Biochemist: An arginine on a helix stands out at this site, with a mostly loop-like stretch beside it. The target is a nuclear transport factor 2 family protein from a Gammaproteobacteria bacterium, and the design is a 90-residue minibinder.

Target: MTTNAKAIVEAAIAALNAGDGEAFMATLADDIAWQFFGSHRFAGTFTGKQALGEGLFAVVDATMIDGLKVEVRKIIADGDCVVVEAKGDARSKAGLDYNNDYCLVFEVTNGKISHAREYLDSELVTRVFGPA

Starting binder: SNSEDDAADSNLSPDEVEQIKSNNARRLKEQGVDVEKLESEDIELDDEMERLIRNFIKNPSAQPYDKIVEKYGLKMFYQMFLAAERKGLL

Structural biologist: That arginine is the target's R127, and the stretch runs from R91 to D97. Every structure here is computed, and each change in binding is a model's estimate for that variant, not a measurement.

Biochemist: The first trial mutates the binder from I to V at position 57, Y to F at 65 and R to K at 86. What happens?

Structural biologist: Predicted binding is stronger, making this the running best. On helix 5, F65 gives up the tyrosine's hydrogen bond to the target's K93 backbone but still rests against K93 and A94. Binder Q63 gains a hydrogen bond to the target's F129 backbone. Positions 57 and 86 make no lasting contact, and no mutation can be credited alone.

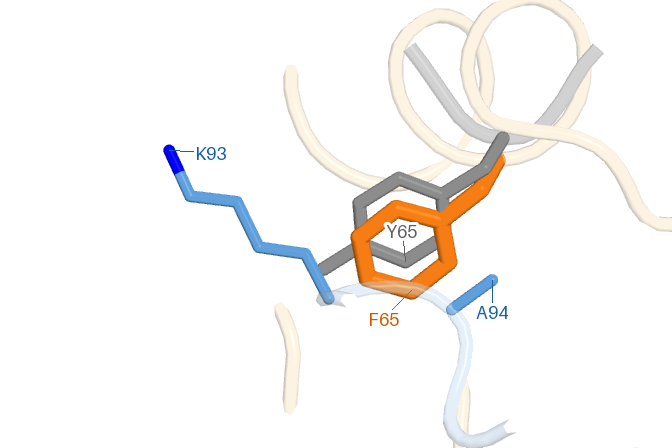
Y to F at position 65 beside target K93 and A94, with the old side chain gray, the new one orange and target residues blue. Here and below, any dashes link polar atoms that lie close in one sampled model; only those that persist from model to model count as bonds in the text.

Biochemist: What about E to W at position 16, on helix 2?

Structural biologist: Computed binding goes down sharply. E16 lies against the target's L96 and forms a salt bridge with R127. Tryptophan touches both but cannot pair with the charge, and binder N11 and P60 lose their R127 contacts. The missing carboxylate is a likely cause.

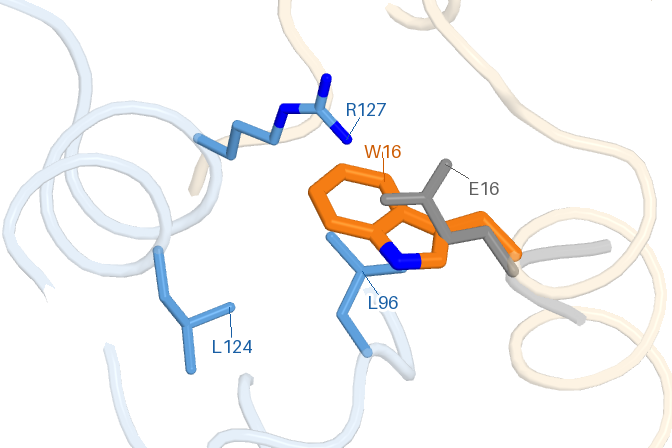
E to W at position 16, with target L96 and R127.

Biochemist: And N to I at position 23, F to T at 56 and F to K at 65?

Structural biologist: The set is predicted to be very harmful, and no reliable placement of the binder emerges. In the running best, N23 on helix 2 hydrogen-bonds to the target's G95 and D97, while both phenylalanines lean on A94. Removing polar and aromatic contacts together leaves the cause unresolved.

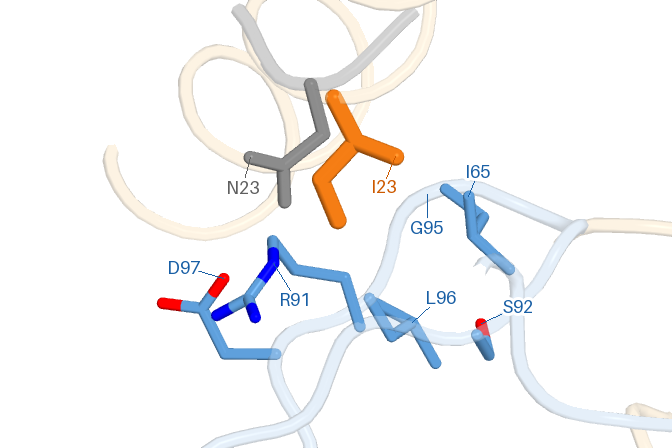
N to I at position 23, overlaid on the earlier pose, with target R91, G95 and D97.

Biochemist: How do Q to F at position 63 and F to M at 65 fare?

Structural biologist: They underperform badly in silico. Phenylalanine at 63 loses the hydrogen bond to the target's F129, though M65 still meets K93 and A94. Binder P60 leaves L96 and R127, and A62 loses its backbone bond to V128. A new salt bridge from binder D66 to K93 apparently cannot compensate.

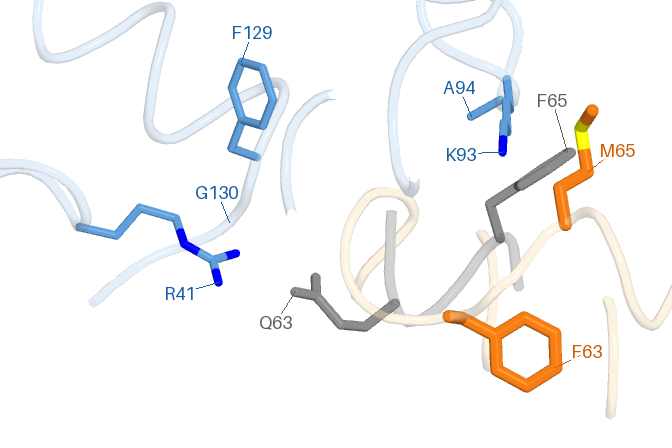
Q to F at position 63 and F to M at 65, with target K93, A94 and F129.

Biochemist: Take S to A at position 10 with N to Q at 24.

Structural biologist: The pair is predicted to be helpful and becomes the running best. On helix 2, N24 hydrogen-bonds to the target's A94 backbone, while the longer glutamine also reaches the K93 backbone and touches G95. That reach may outweigh the loss of bonds from binder A62 and Q63 to V128 and F129. Position 10, on helix 1, stays off the target, but its effect isn't separated.

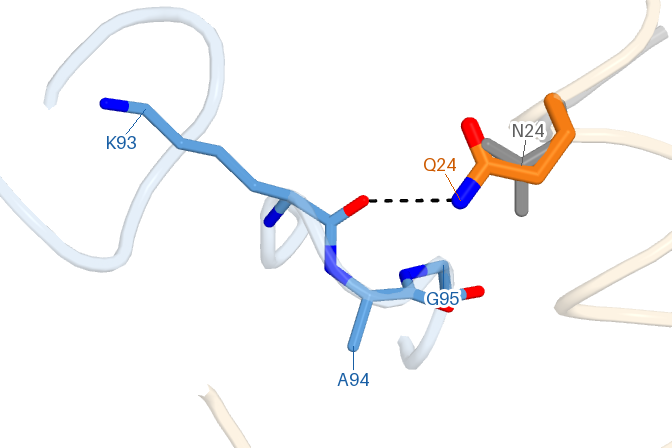
N to Q at position 24, with target K93, A94 and G95.

Biochemist: What does N to T at position 23 do?

Structural biologist: It is predicted to be harmless but no improvement, so N23 stays. Threonine keeps the hydrogen bond to the target's G95 backbone and trades the one to D97 for one to R91. Binder A62 regains its backbone bond to V128 as I20 loses its own to G95, so the exchanges seem to balance.

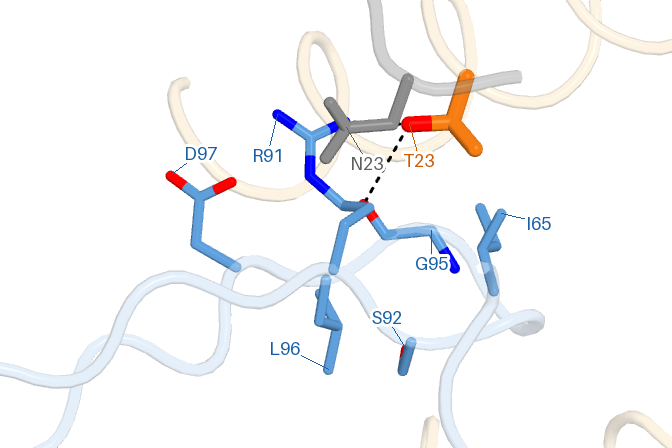
N to T at position 23, with target R91, G95 and D97.

Biochemist: Suppose we have N to L at position 11 and F to N at 56.

Structural biologist: Predicted binding is much weaker. In its loop, residue 11 goes from a backbone hydrogen bond with the target's R127 to a glancing touch. On helix 4, the small, polar N56 loses the ring's contact with A94. This trial cannot divide the blame.

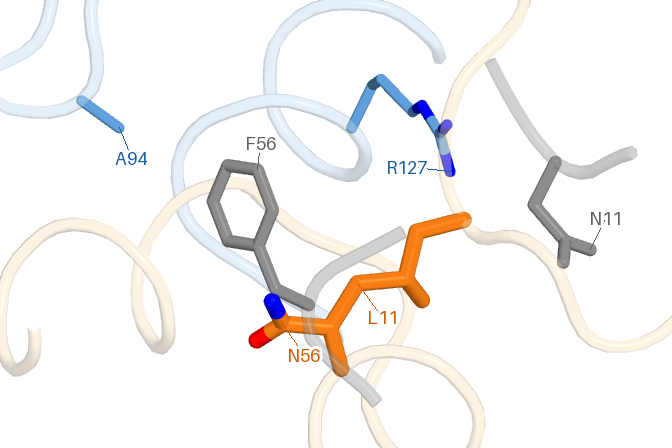
N to L at position 11 and F to N at 56, with target A94 and R127.

Biochemist: And A to I at position 62, on helix 5?

Structural biologist: It outperforms the running best in silico and replaces it. Alanine only grazes the target's T63 and V128, whereas isoleucine nestles against T63 and F129 and bonds backbone to backbone with V128. Binder S61 now contacts V128, and Q63 recovers its bond to F129. The larger hydrophobic group probably fills spare room and steadies this segment.

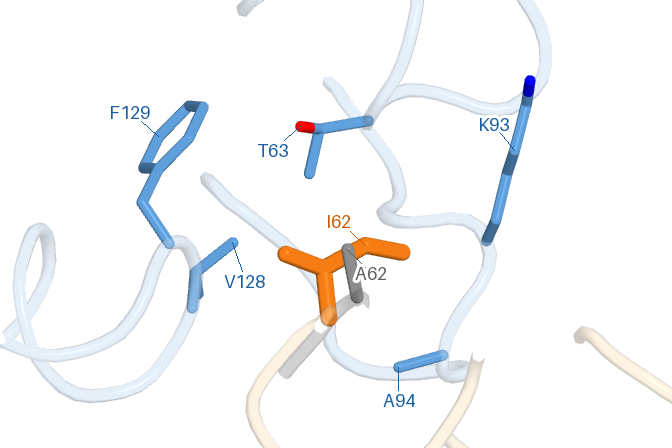
A to I at position 62, with target T63, V128 and F129.

Biochemist: What follows from I to V at position 20 with Q to Y at 63?

Structural biologist: Computed binding goes down. On helix 2, the shorter valine keeps the backbone bond to the target's G95 but no longer reaches L96. Y63 exchanges the F129 bond for one to R41 and a contact with G130, while binder I62 loses F129. Either mutation could be responsible.

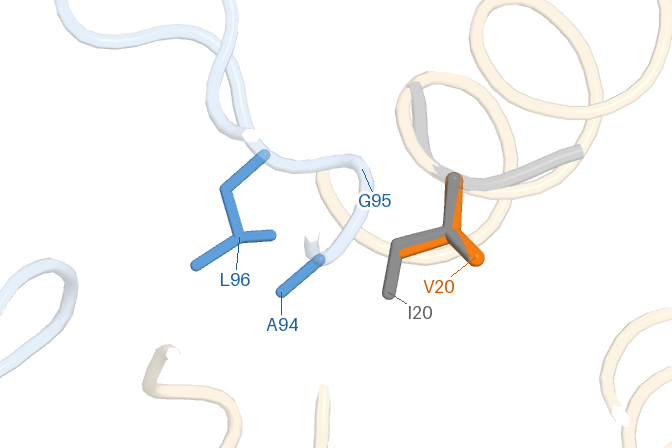
I to V at position 20, with target G95 and L96.

Biochemist: How about R to Q at position 27 and F to W at 56?

Structural biologist: Together they are expected to hurt. On helix 2, Q27 retains the contact with the target's I65 and the bond to the K93 backbone, but no longer lies along K93 as arginine does. W56 only skims A94 despite its larger ring. Both appear to fit less snugly.

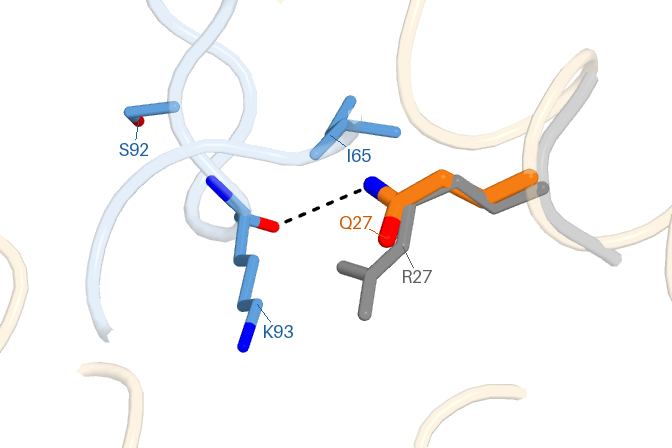
R to Q at position 27, with target I65 and K93.

Biochemist: What of P to A at position 60, in the loop before helix 5?

Structural biologist: Predicted binding is weaker. Proline touches both L96 and R127 on the target, alanine only L96, and binder S61 comes away from V128. The proline ring probably supplies both contact surface and loop rigidity.

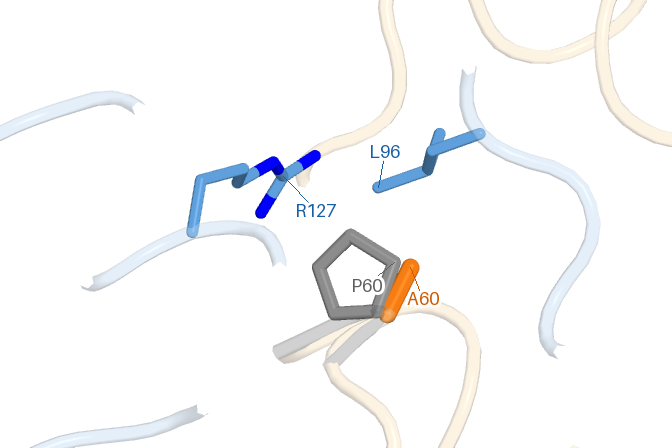
P to A at position 60, with target L96 and R127.

Biochemist: And Q to Y at position 19, on helix 2?

Structural biologist: That is expected to hurt a great deal. Both residues rest against the target's D97, but only glutamine hydrogen-bonds to its backbone. Binder S61 also loses V128. Tyrosine's hydroxyl presumably sits too far out to replace the amide.

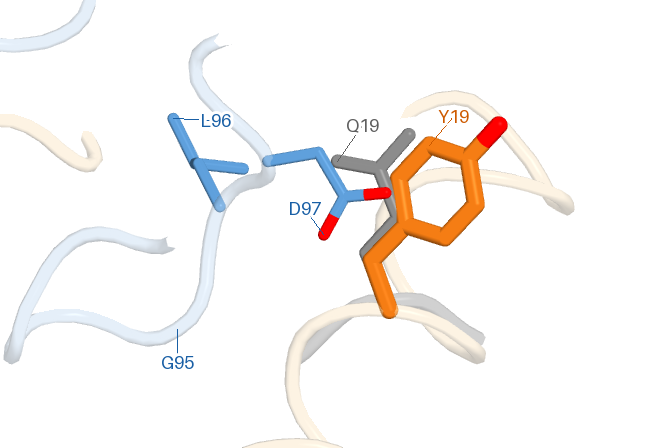
Q to Y at position 19, with target D97.

Biochemist: Consider E to Q at position 16, I to K at 20 and Q to N at 24.

Structural biologist: Computed binding drops steeply, and the complex has no trustworthy arrangement. The mutations remove the charge that pairs with the target's R127, put a charge where isoleucine meets L96, and shorten the amide that reaches K93. Any of these may contribute.

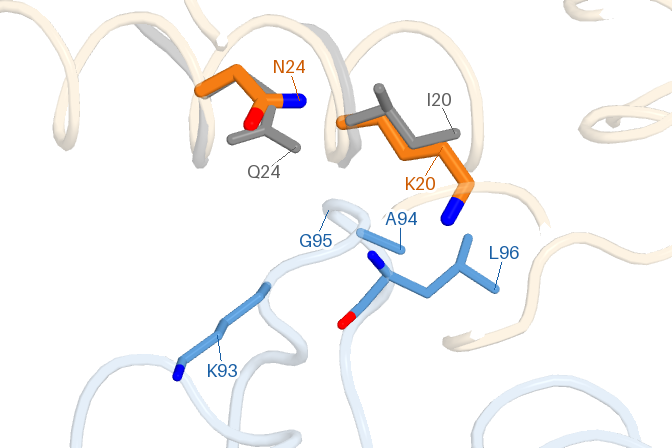
I to K at position 20 and Q to N at 24, overlaid on the earlier pose, with target K93 to L96.

Biochemist: What about L to D at position 12, R to Y at 27 and S to D at 61?

Structural biologist: The combination underperforms in silico. Loop residue 12 only brushes the target's R127 either way. Y27 keeps I65 and K93 but loses the hydrogen bond to K93. D61 touches V128 through G130 but drops serine's backbone bond to R127. Binder K58 gains a bond to R127, while I20 and Q24 lose theirs to G95 and A94, so the new contacts seem a poor trade.

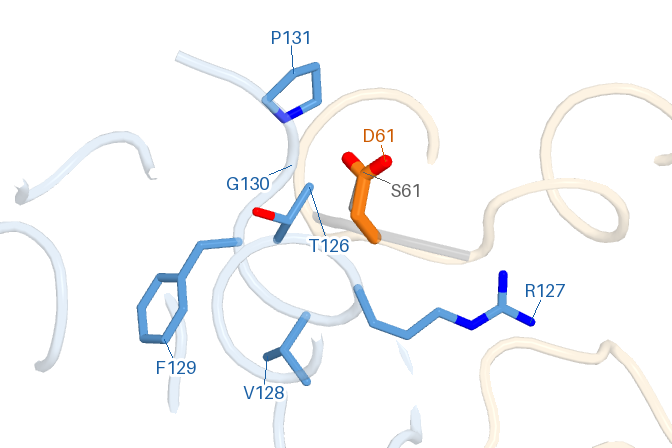
S to D at position 61, with target R127 to G130.

Biochemist: And K to V at position 58 with F to M at 65?

Structural biologist: They are predicted to be harmful. Position 58, on helix 4, stays at the fringe of the target's R127, and M65 keeps K93 and A94. But binder I62 leaves T63 and V128 for K93. Both variants with M65 lose the V128 backbone bond, hinting that the ring supports this segment, though neither isolates it.

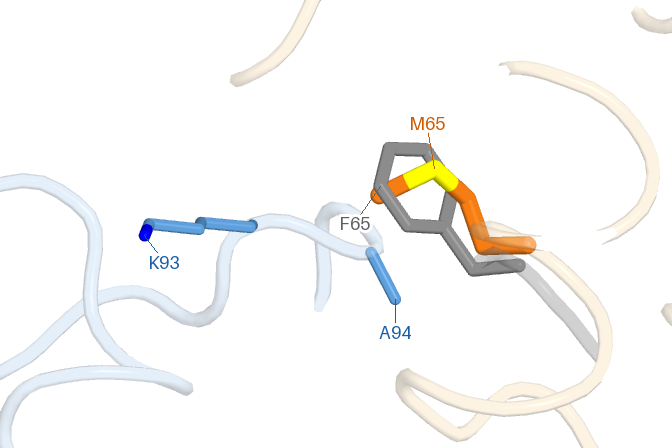
F to M at position 65, with target K93 and A94.

Biochemist: How do N to L at position 11, K to E at 58 and I to A at 62 compare?

Structural biologist: Predicted binding is weaker. L11 gains a backbone bond to the target's R127, and E58 remains marginal. Alanine at 62 surrenders T63, F129 and the V128 bond, and binder S61 and Q63 lose contacts too. This mirrors the earlier gain from isoleucine, making position 62 the likeliest cause.

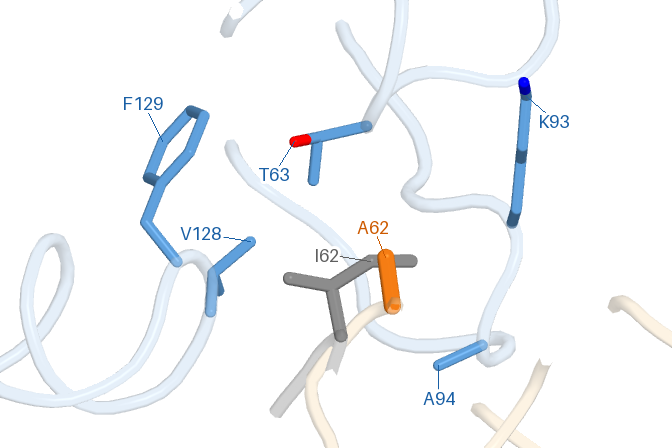
I to A at position 62, with target T63, V128 and F129.

Biochemist: What does Q to Y at position 24 do?

Structural biologist: Computed binding goes down. Glutamine hydrogen-bonds to the target's backbone at K93 and A94, while tyrosine hardly reaches K93. A flexible amide seems better suited to this loop than a rigid ring.

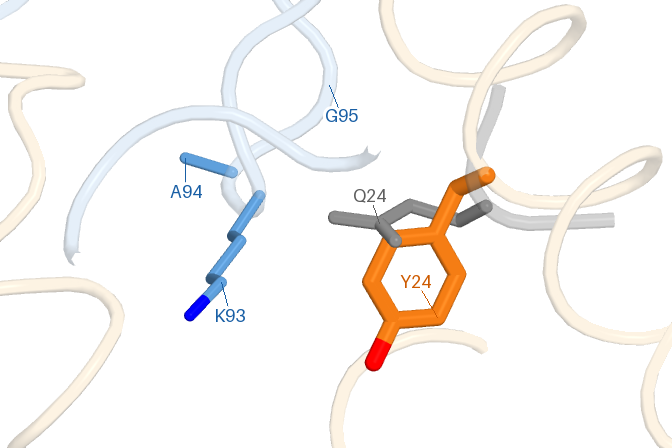
Q to Y at position 24, with target K93 and A94.

Biochemist: And E to F at position 16?

Structural biologist: It is expected to hurt. Like tryptophan, phenylalanine touches the target's L96 and R127 but forfeits the salt bridge, and binder P60 again loses R127. Aromatic contact apparently cannot substitute for charge here.

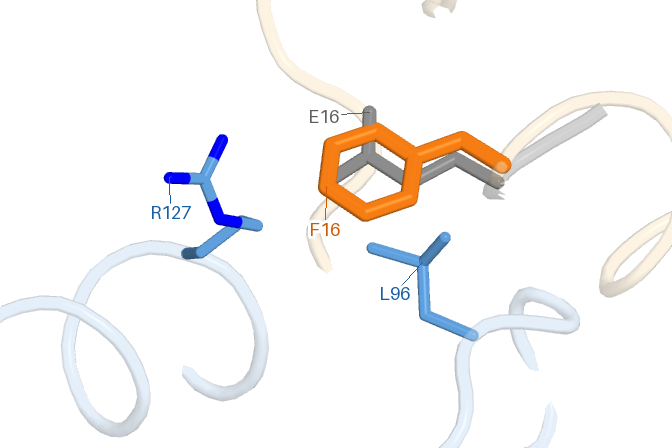
E to F at position 16, with target L96 and R127.

Biochemist: What about N to L at position 11 by itself?

Structural biologist: Predicted binding is essentially unchanged, and N11 stays. Either residue only grazes the target's R127. This points to position 56 as the cause when the two were mutated together, although the surrounding design differs.

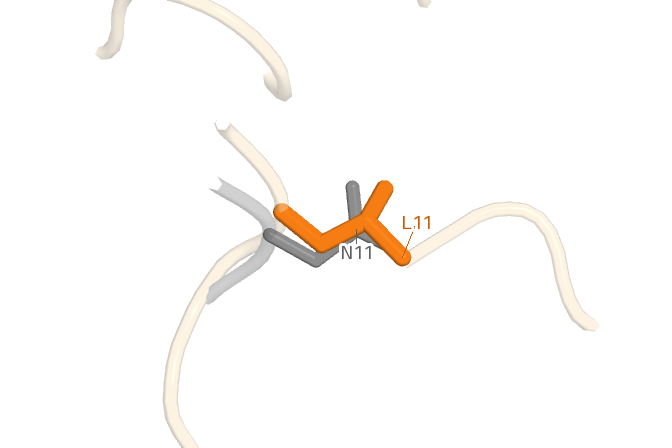
N to L at position 11, with no target residue close enough to draw.

Biochemist: Which design comes out on top?

Structural biologist: The one combining V57, F65 and K86 with A10, Q24 and I62. Its predicted binding is far stronger than the starting design's, and its interface is modelled with confidence.

Final binder: SNSEDDAADANLSPDEVEQIKSNQARRLKEQGVDVEKLESEDIELDDEMERLIRNFVKNPSIQPFDKIVEKYGLKMFYQMFLAAEKKGLL

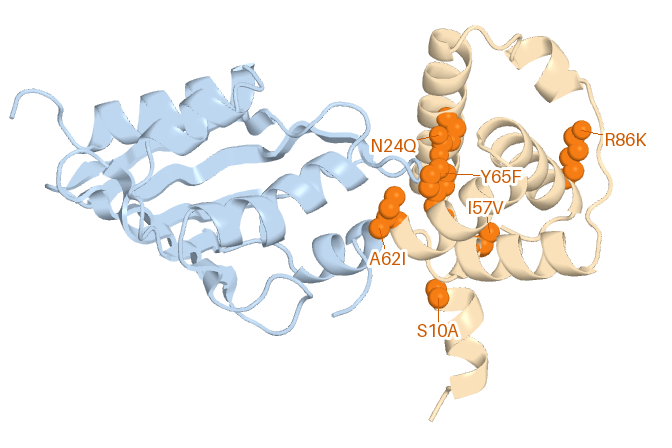
The final complex, with the target pale blue, the binder pale orange and side chains that differ from the start as orange spheres.

Biochemist: So what does this target want from a binder?

Structural biologist: The predictions favor a helix that offers polar groups to the backbone of the target's K93 to D97 loop. That means glutamines at binder positions 19 and 24, asparagine or threonine at 23 and, less certainly, arginine at 27. They also favor an acid at 16 for the target's R127, proline at 60 against L96 and R127, and a branched hydrophobic residue at 62 against T63 and F129.

Combined mutations give more tentative support to binder I20 against L96, phenylalanines at 56 and 65 against A94, and S61 and Q63 bonding to the backbone at R127 and F129. The changes to avoid are aromatic rings at 16, 19 or 24 and alanine at 60 or 62, which forfeit a salt bridge, hydrogen bonds or a close fit in the modelled complexes.